Side-chain swaps in a minibinder against a Halanaerobium ribosomal protein

The target is the ribosomal protein L7Ae/L30e/S12e/Gadd45 from Halanaerobium: MLSDKSGADLLVGSRQSLKAIANNQVKMIFLAKDIDQPLKKEIFEAVNNNNIPFKIVKDKNELGRICGIDVSAASAVLLK

We start from this 73-residue minibinder: SEEDRAEMEEELEINKEEYIDLHGILIEKEREELAAASSGEERRRIRALYRERKRALRANYENLVREIREAYQ

Predicted structure:
Amino acid sequence: MLSDKSGADLLVGSRQSLKAIANNQVKMIFLAKDIDQPLKKEIFEAVNNNNIPFKIVKDKNELGRICGIDVSAASAVLLK
Amino acid sequence: SEEDRAEMEEELEINKEEYIDLHGILIEKEREELAAASSGEERRRIRALYRERKRALRANYENLVREIREAYQ
Repeated sequence: MLSDKSGADLLVGSRQSLKAIANNQVKMIFLAKDIDQPLKKEIFEAVNNNNIPFKIVKDKNELGRICGIDVSAASAVLLK
Repeated sequence: SEEDRAEMEEELEINKEEYIDLHGILIEKEREELAAASSGEERRRIRALYRERKRALRANYENLVREIREAYQ
């Protein structure tokens, strides 16, 4: 589980990730490589504009699995 | 082992492909902002901003490559 590895709180999902970025609450973010391009552009621009470190996961299914949920995930953030 | 090296190379390739894609996004966005710019000062600001954005992207990528290689030692 990502939260177990880091000791930080985990927030999963693209909308939740964008909100956390906007609120300056993000320590780092995980992005699935297969995110739809419009969504990838939106999330990446937010991440890059705020100098947030990020890691790439091969696909949404893998990211969901790593986060310990039973559905796919486009992004997940570790909170400050 | 040979399986560990193959896994490492696959992960490196996934990250390299994504770096290229994200870099392309920055190139496209910079072109759009420059096309909309109305002055030399604004164009200089845009170029400086995207230079820093490209630098940040490359730094993140180089860190990921380092972490991946270390994980398979």

The site spans a helix and a neighbouring strand of the target. The helix presents Q37, K40, K41, F44, E45, N48 and N49, the strand adds F54, K55 and I56, and loops supply K33 and K58. So we have a hydrophobic patch bordered by polar groups, many of them lysines. The binder meets it with two helices, using positions 14 to 29 of the first and 53 to 67 of the second.

The structures here are all modelled, so read every effect on binding as a prediction, not a measurement. Each design makes one swap in the best design so far, the incumbent, and is compared with it.

1. We begin with N60D, on the binder's second helix, which is predicted to weaken binding. The asparagine rests against target F54 and hydrogen-bonds to its backbone. The aspartate does neither and lies against target P53 instead. The whole pose shifts: binder E11 gains a salt bridge to target K55, for example, while binder D21 loses its hydrogen bond to target Q37. A likely reason is that aspartate lacks the amide hydrogens that asparagine can offer a backbone carbonyl. The starting design remains the incumbent.

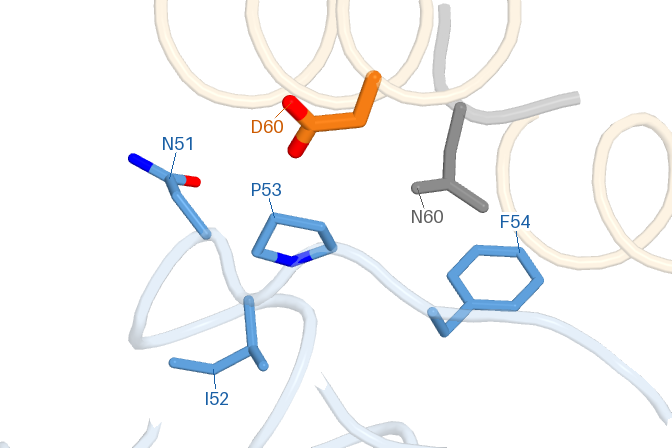
N60D beside target N51, I52, P53 and F54, with the old side chain in gray, the new one in orange and the target's residues in blue. In every panel, a dashed line is a polar contact in that particular model; the description keeps to bonds found in a majority of the models.

2. E18Q, on the first helix, gives a predicted loss. The glutamate forms a salt bridge with target K40 and nestles among target K33, K40 and I56. Glutamine still touches I56, but it leaves K33 and holds K40 only by a hydrogen bond. The two side chains are nearly the same shape, so the negative charge is probably what matters between these lysines.

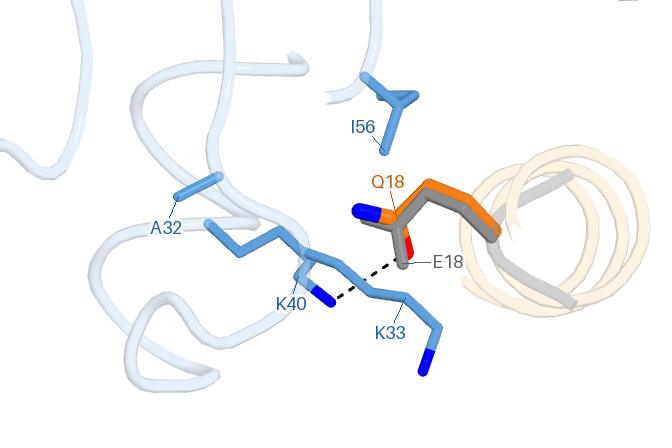
E18Q with target A32, K33, K40 and I56.

3. N15L is predicted to weaken binding greatly. This first-helix asparagine only grazes target I56, and leucine might seem a natural partner for an isoleucine. Yet the variant cannot be placed reliably on the target. That faint original contact does not explain so large an effect.

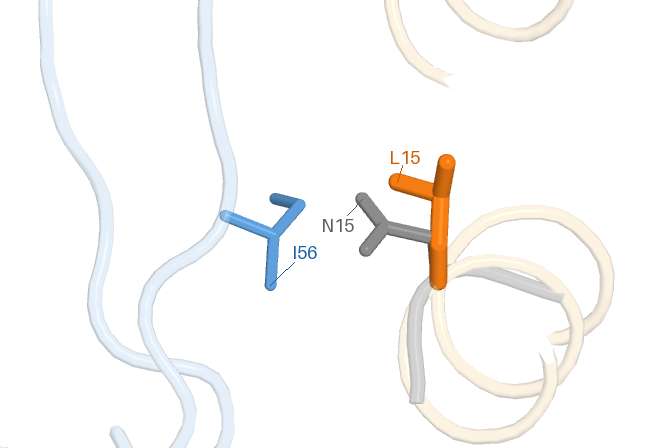
N15L near target I56, with the variant laid onto the earlier design's pose.

4. On the second helix, R53L brings a large predicted loss. The arginine lies along target N48, bonds to it through the binder's backbone, and also hydrogen-bonds to target N49. With leucine, no dependable binding arrangement emerges. Presumably a shorter, purely hydrocarbon side chain is a poor match for these two amides.

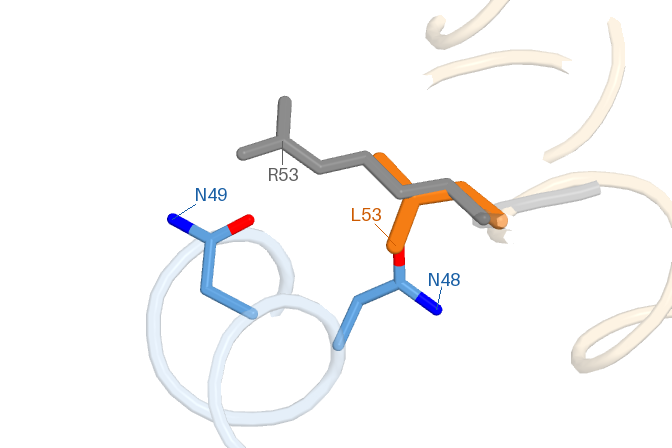
R53L overlaid on the earlier design's pose, next to target N48 and N49.

5. At the same position, R53E is also predicted to weaken binding sharply. Glutamate keeps the backbone hydrogen bond to target N48 and adds one from its side chain, but gives up arginine's snug fit against N48 and its link to N49. Elsewhere, contacts are traded: binder N15 bonds to the backbone of target I56, while binder D21 lets go of target Q37. Being polar, it seems, is not enough here.

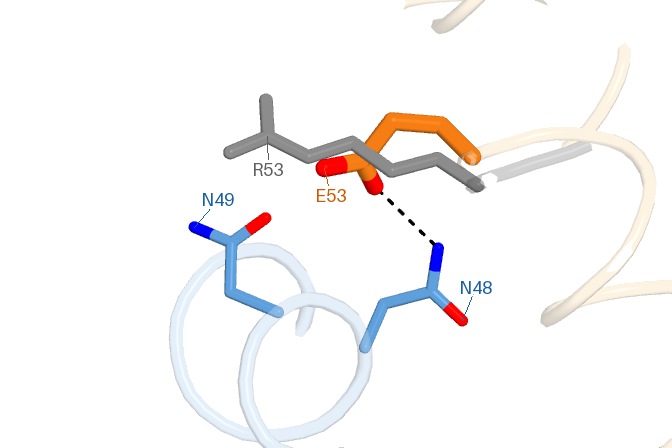
R53E with target N48 and N49.

6. K29R, on the first helix, is predicted to strengthen binding. The lysine touches target E45 without forming a salt bridge, whereas arginine keeps the contact and forms the bridge. The charge is unchanged, so the benefit probably comes from geometry: arginine reaches a little farther, and its flat guanidinium group pairs well with a carboxylate. This design becomes the incumbent, and R29 is carried forward.

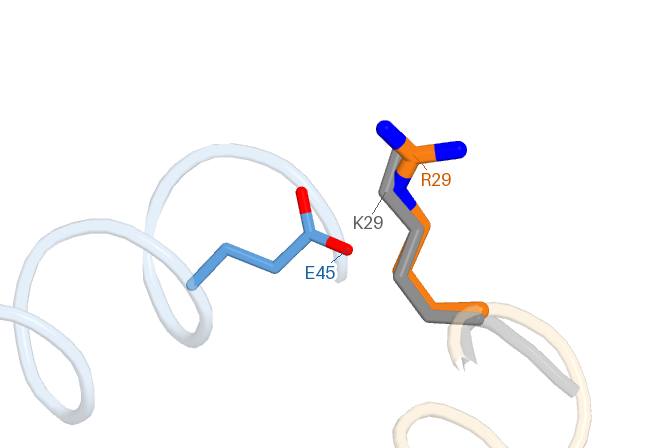
K29R with target E45.

7. For N60L, the result is a large predicted loss. Where asparagine bonded to the backbone of target F54, leucine has no polar group to offer, and the binder's placement becomes uncertain. Compare this with aspartate: one replacement is charged and the other oily, but neither side chain can donate a hydrogen bond. That points to the amide as the useful feature.

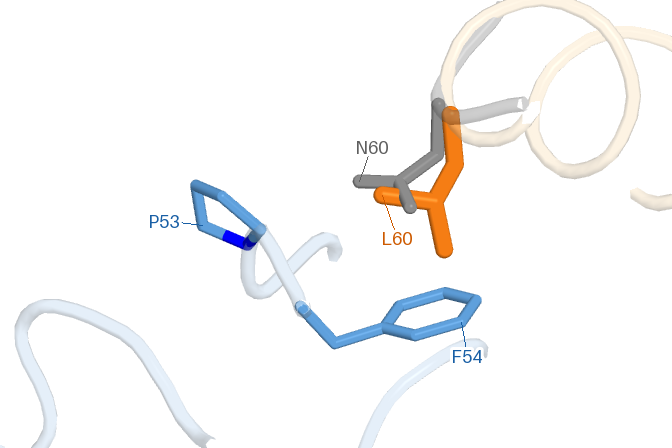
N60L laid onto the earlier design's pose, beside target P53 and F54.

8. I68A, near the end of the second helix, yields a predicted gain. Neither the isoleucine nor the alanine makes lasting contact with the target, so the interface offers no explanation. Alanine favors helices more than the beta-branched isoleucine does and might help the binder's own fold, though that is conjecture. The incumbent now carries K29R/I68A.

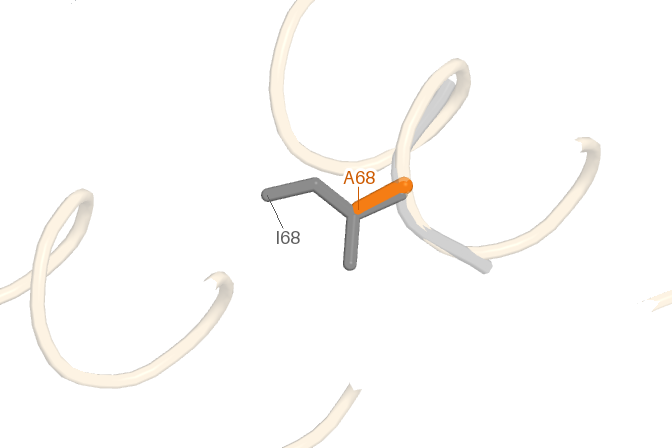
I68A, with no target residue close enough to be drawn.

9. R53Y is predicted to weaken binding severely. Arginine's contacts with target N48 and N49 give way to a complex with no well-defined arrangement. Tyrosine is large and can form hydrogen bonds, but its rigid ring probably cannot follow the path of a flexible arginine.

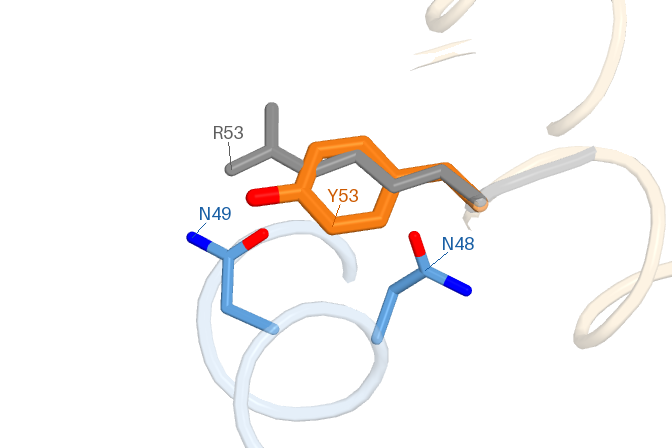
R53Y superimposed on the earlier design's pose, with target N48 and N49.

10. Back on the first helix, E17F produces a large predicted loss. The glutamate leans on target K33 and forms a salt bridge with it, while the phenylalanine variant has no trustworthy pose. The swap removes a charge and adds a bulky ring beside a lysine, and this design alone cannot separate the two effects.

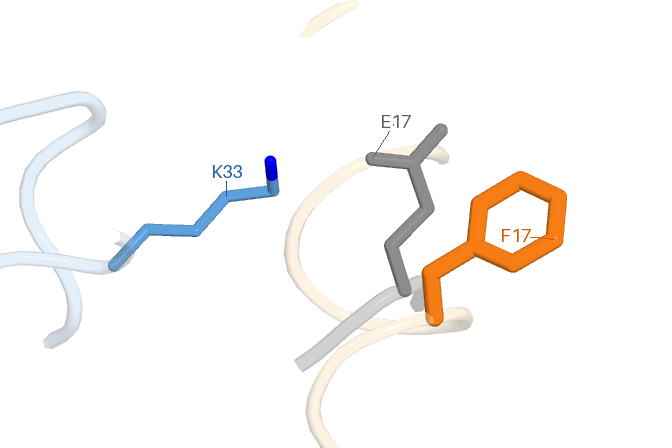
E17F with target K33.

11. E28V is predicted to weaken binding by a wide margin. This first-helix glutamate forms a salt bridge with target K41, and valine keeps no regular contact with the target at all. The missing ion pair is the simplest reading, although valine's modest tendency to form helices could contribute.

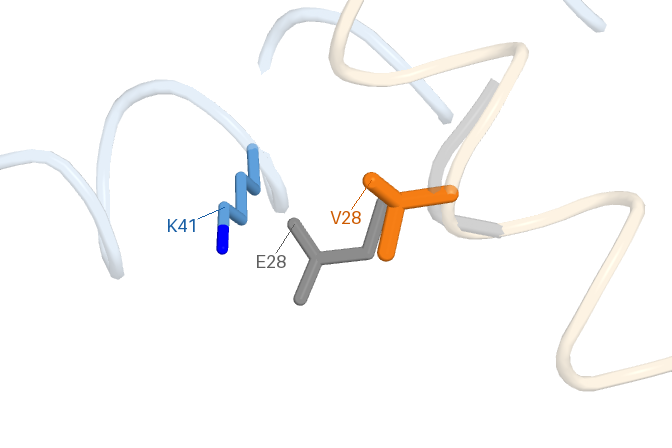
E28V with target K41.

12. With L57N, on the second helix, we see a steep predicted loss. The leucine sits against target F44 and F54, in the hydrophobic heart of the site. With asparagine there, the binder finds no convincing position. The likely cost is twofold: less nonpolar surface covers the rings, and an amide lands where it has few partners to replace water.

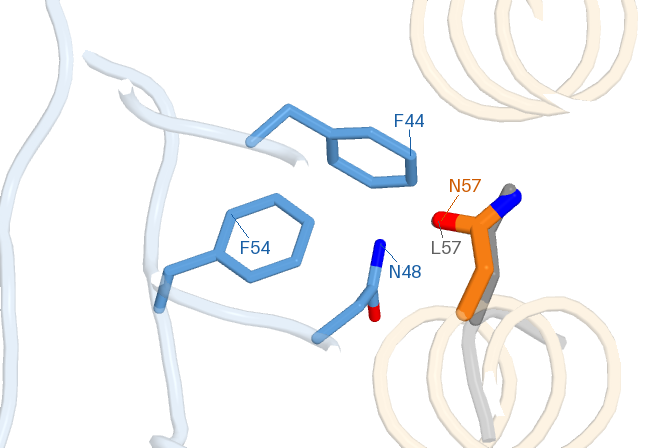
L57N with target F44, N48 and F54.

13. N15F leads to a large predicted loss. Asparagine brushes target I56, and the ring does little more, skimming target K55 and I56. Meanwhile binder E18 and L22 lose their close fit against target K40, and binder D21 loses its bond to target Q37. Taken with N15L, this suggests that a larger hydrophobic group here disturbs the seating of the first helix.

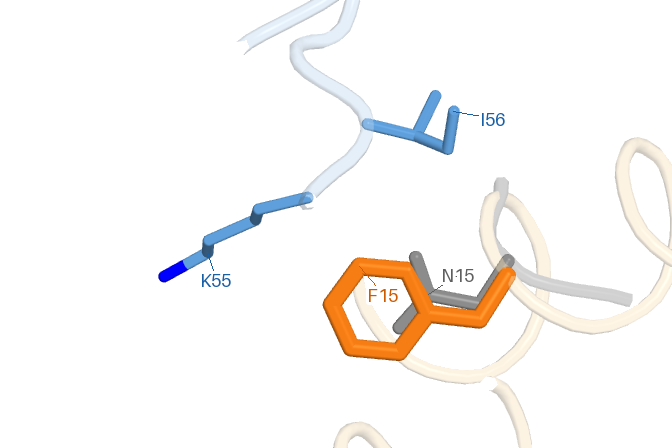
N15F with target K55 and I56.

14. R53T is predicted to weaken binding greatly. The resulting pose is too uncertain for us to read new contacts from it. Threonine has a hydroxyl, but it is probably much too short to lie along target N48 and reach target N49 as arginine does.

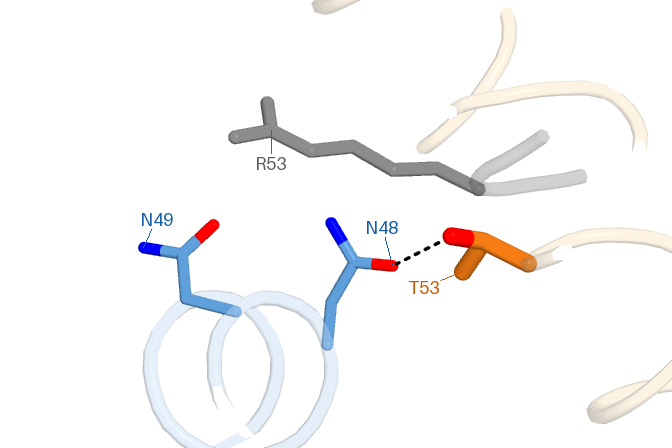
R53T with target N48 and N49.

15. R53E comes up again, now on the K29R/I68A incumbent, and the predicted loss is again large. As before, glutamate hydrogen-bonds to target N48 but loses N49. This time binder E18 also eases away from target K40, and binder L57 from target F54. The distant changes differ between the two backgrounds while the local change repeats, which suggests that the trouble starts at position 53 itself.

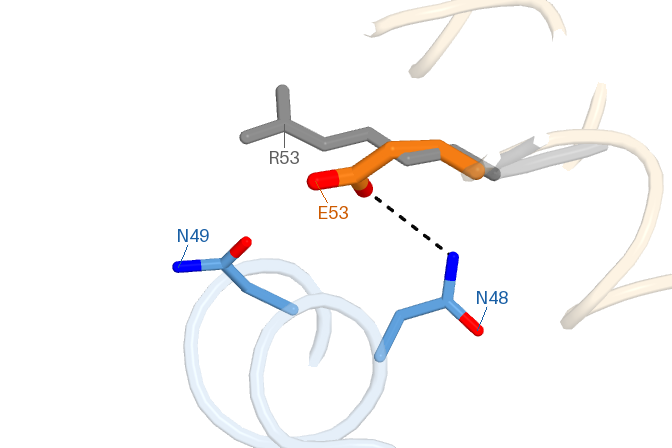
R53E beside target N48 and N49.

16. E17D leaves predicted binding about the same. The shorter aspartate still touches target K33 but no longer forms the salt bridge. That bridge therefore looks dispensable, and the E17F result more likely reflects the ring or the complete removal of negative charge. The incumbent stays, with E17.

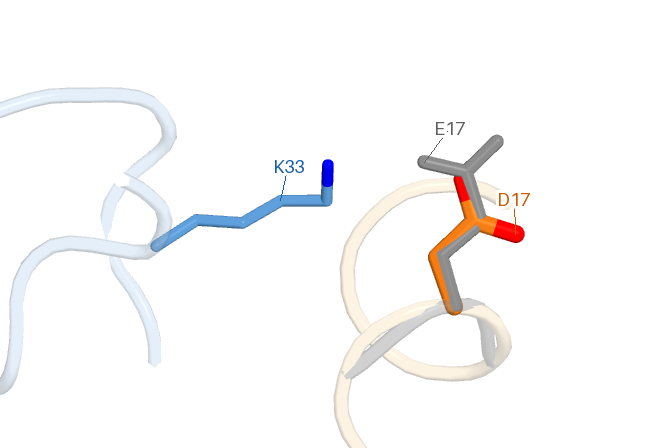
E17D with target K33.

The best design overall is K29R/I68A, a large predicted gain over the start, with a confidently modelled interface: SEEDRAEMEEELEINKEEYIDLHGILIEREREELAAASSGEERRRIRALYRERKRALRANYENLVREAREAYQ

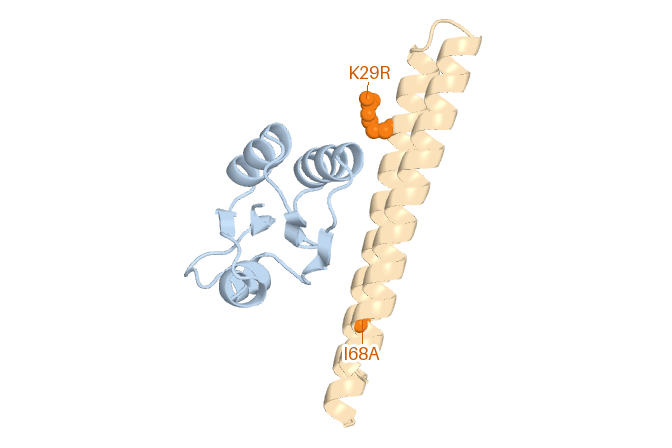
The final complex, with the target in pale blue, the binder in pale orange and the side chains changed by K29R/I68A as orange spheres.

So what does this target want from a binder? At the centre, the predictions favor nonpolar side chains over target F44 and F54, supplied by binder L22, L26 and L57, though only L57 is tested here. Around them, they favor complementary charges: glutamates at binder positions 18 and 28 for target K40 and K41, either acid at 17 for target K33, and arginine at 29 for target E45. On the second helix, they prefer arginine at 53, spanning target N48 and N49, and asparagine at 60, bonding to the backbone of target F54, over every replacement tried. Binder I14, D21, I25, L64 and E67 also line the modelled interface, but their preferences are untested.

Away from the main contacts, the predictions favor alanine over isoleucine at binder position 68, and keeping asparagine at 15. They argue against bulky hydrophobic groups at 15 or 17, against removing the charge at 18 or 28, and against trading the leucine at 57 for a small polar side chain.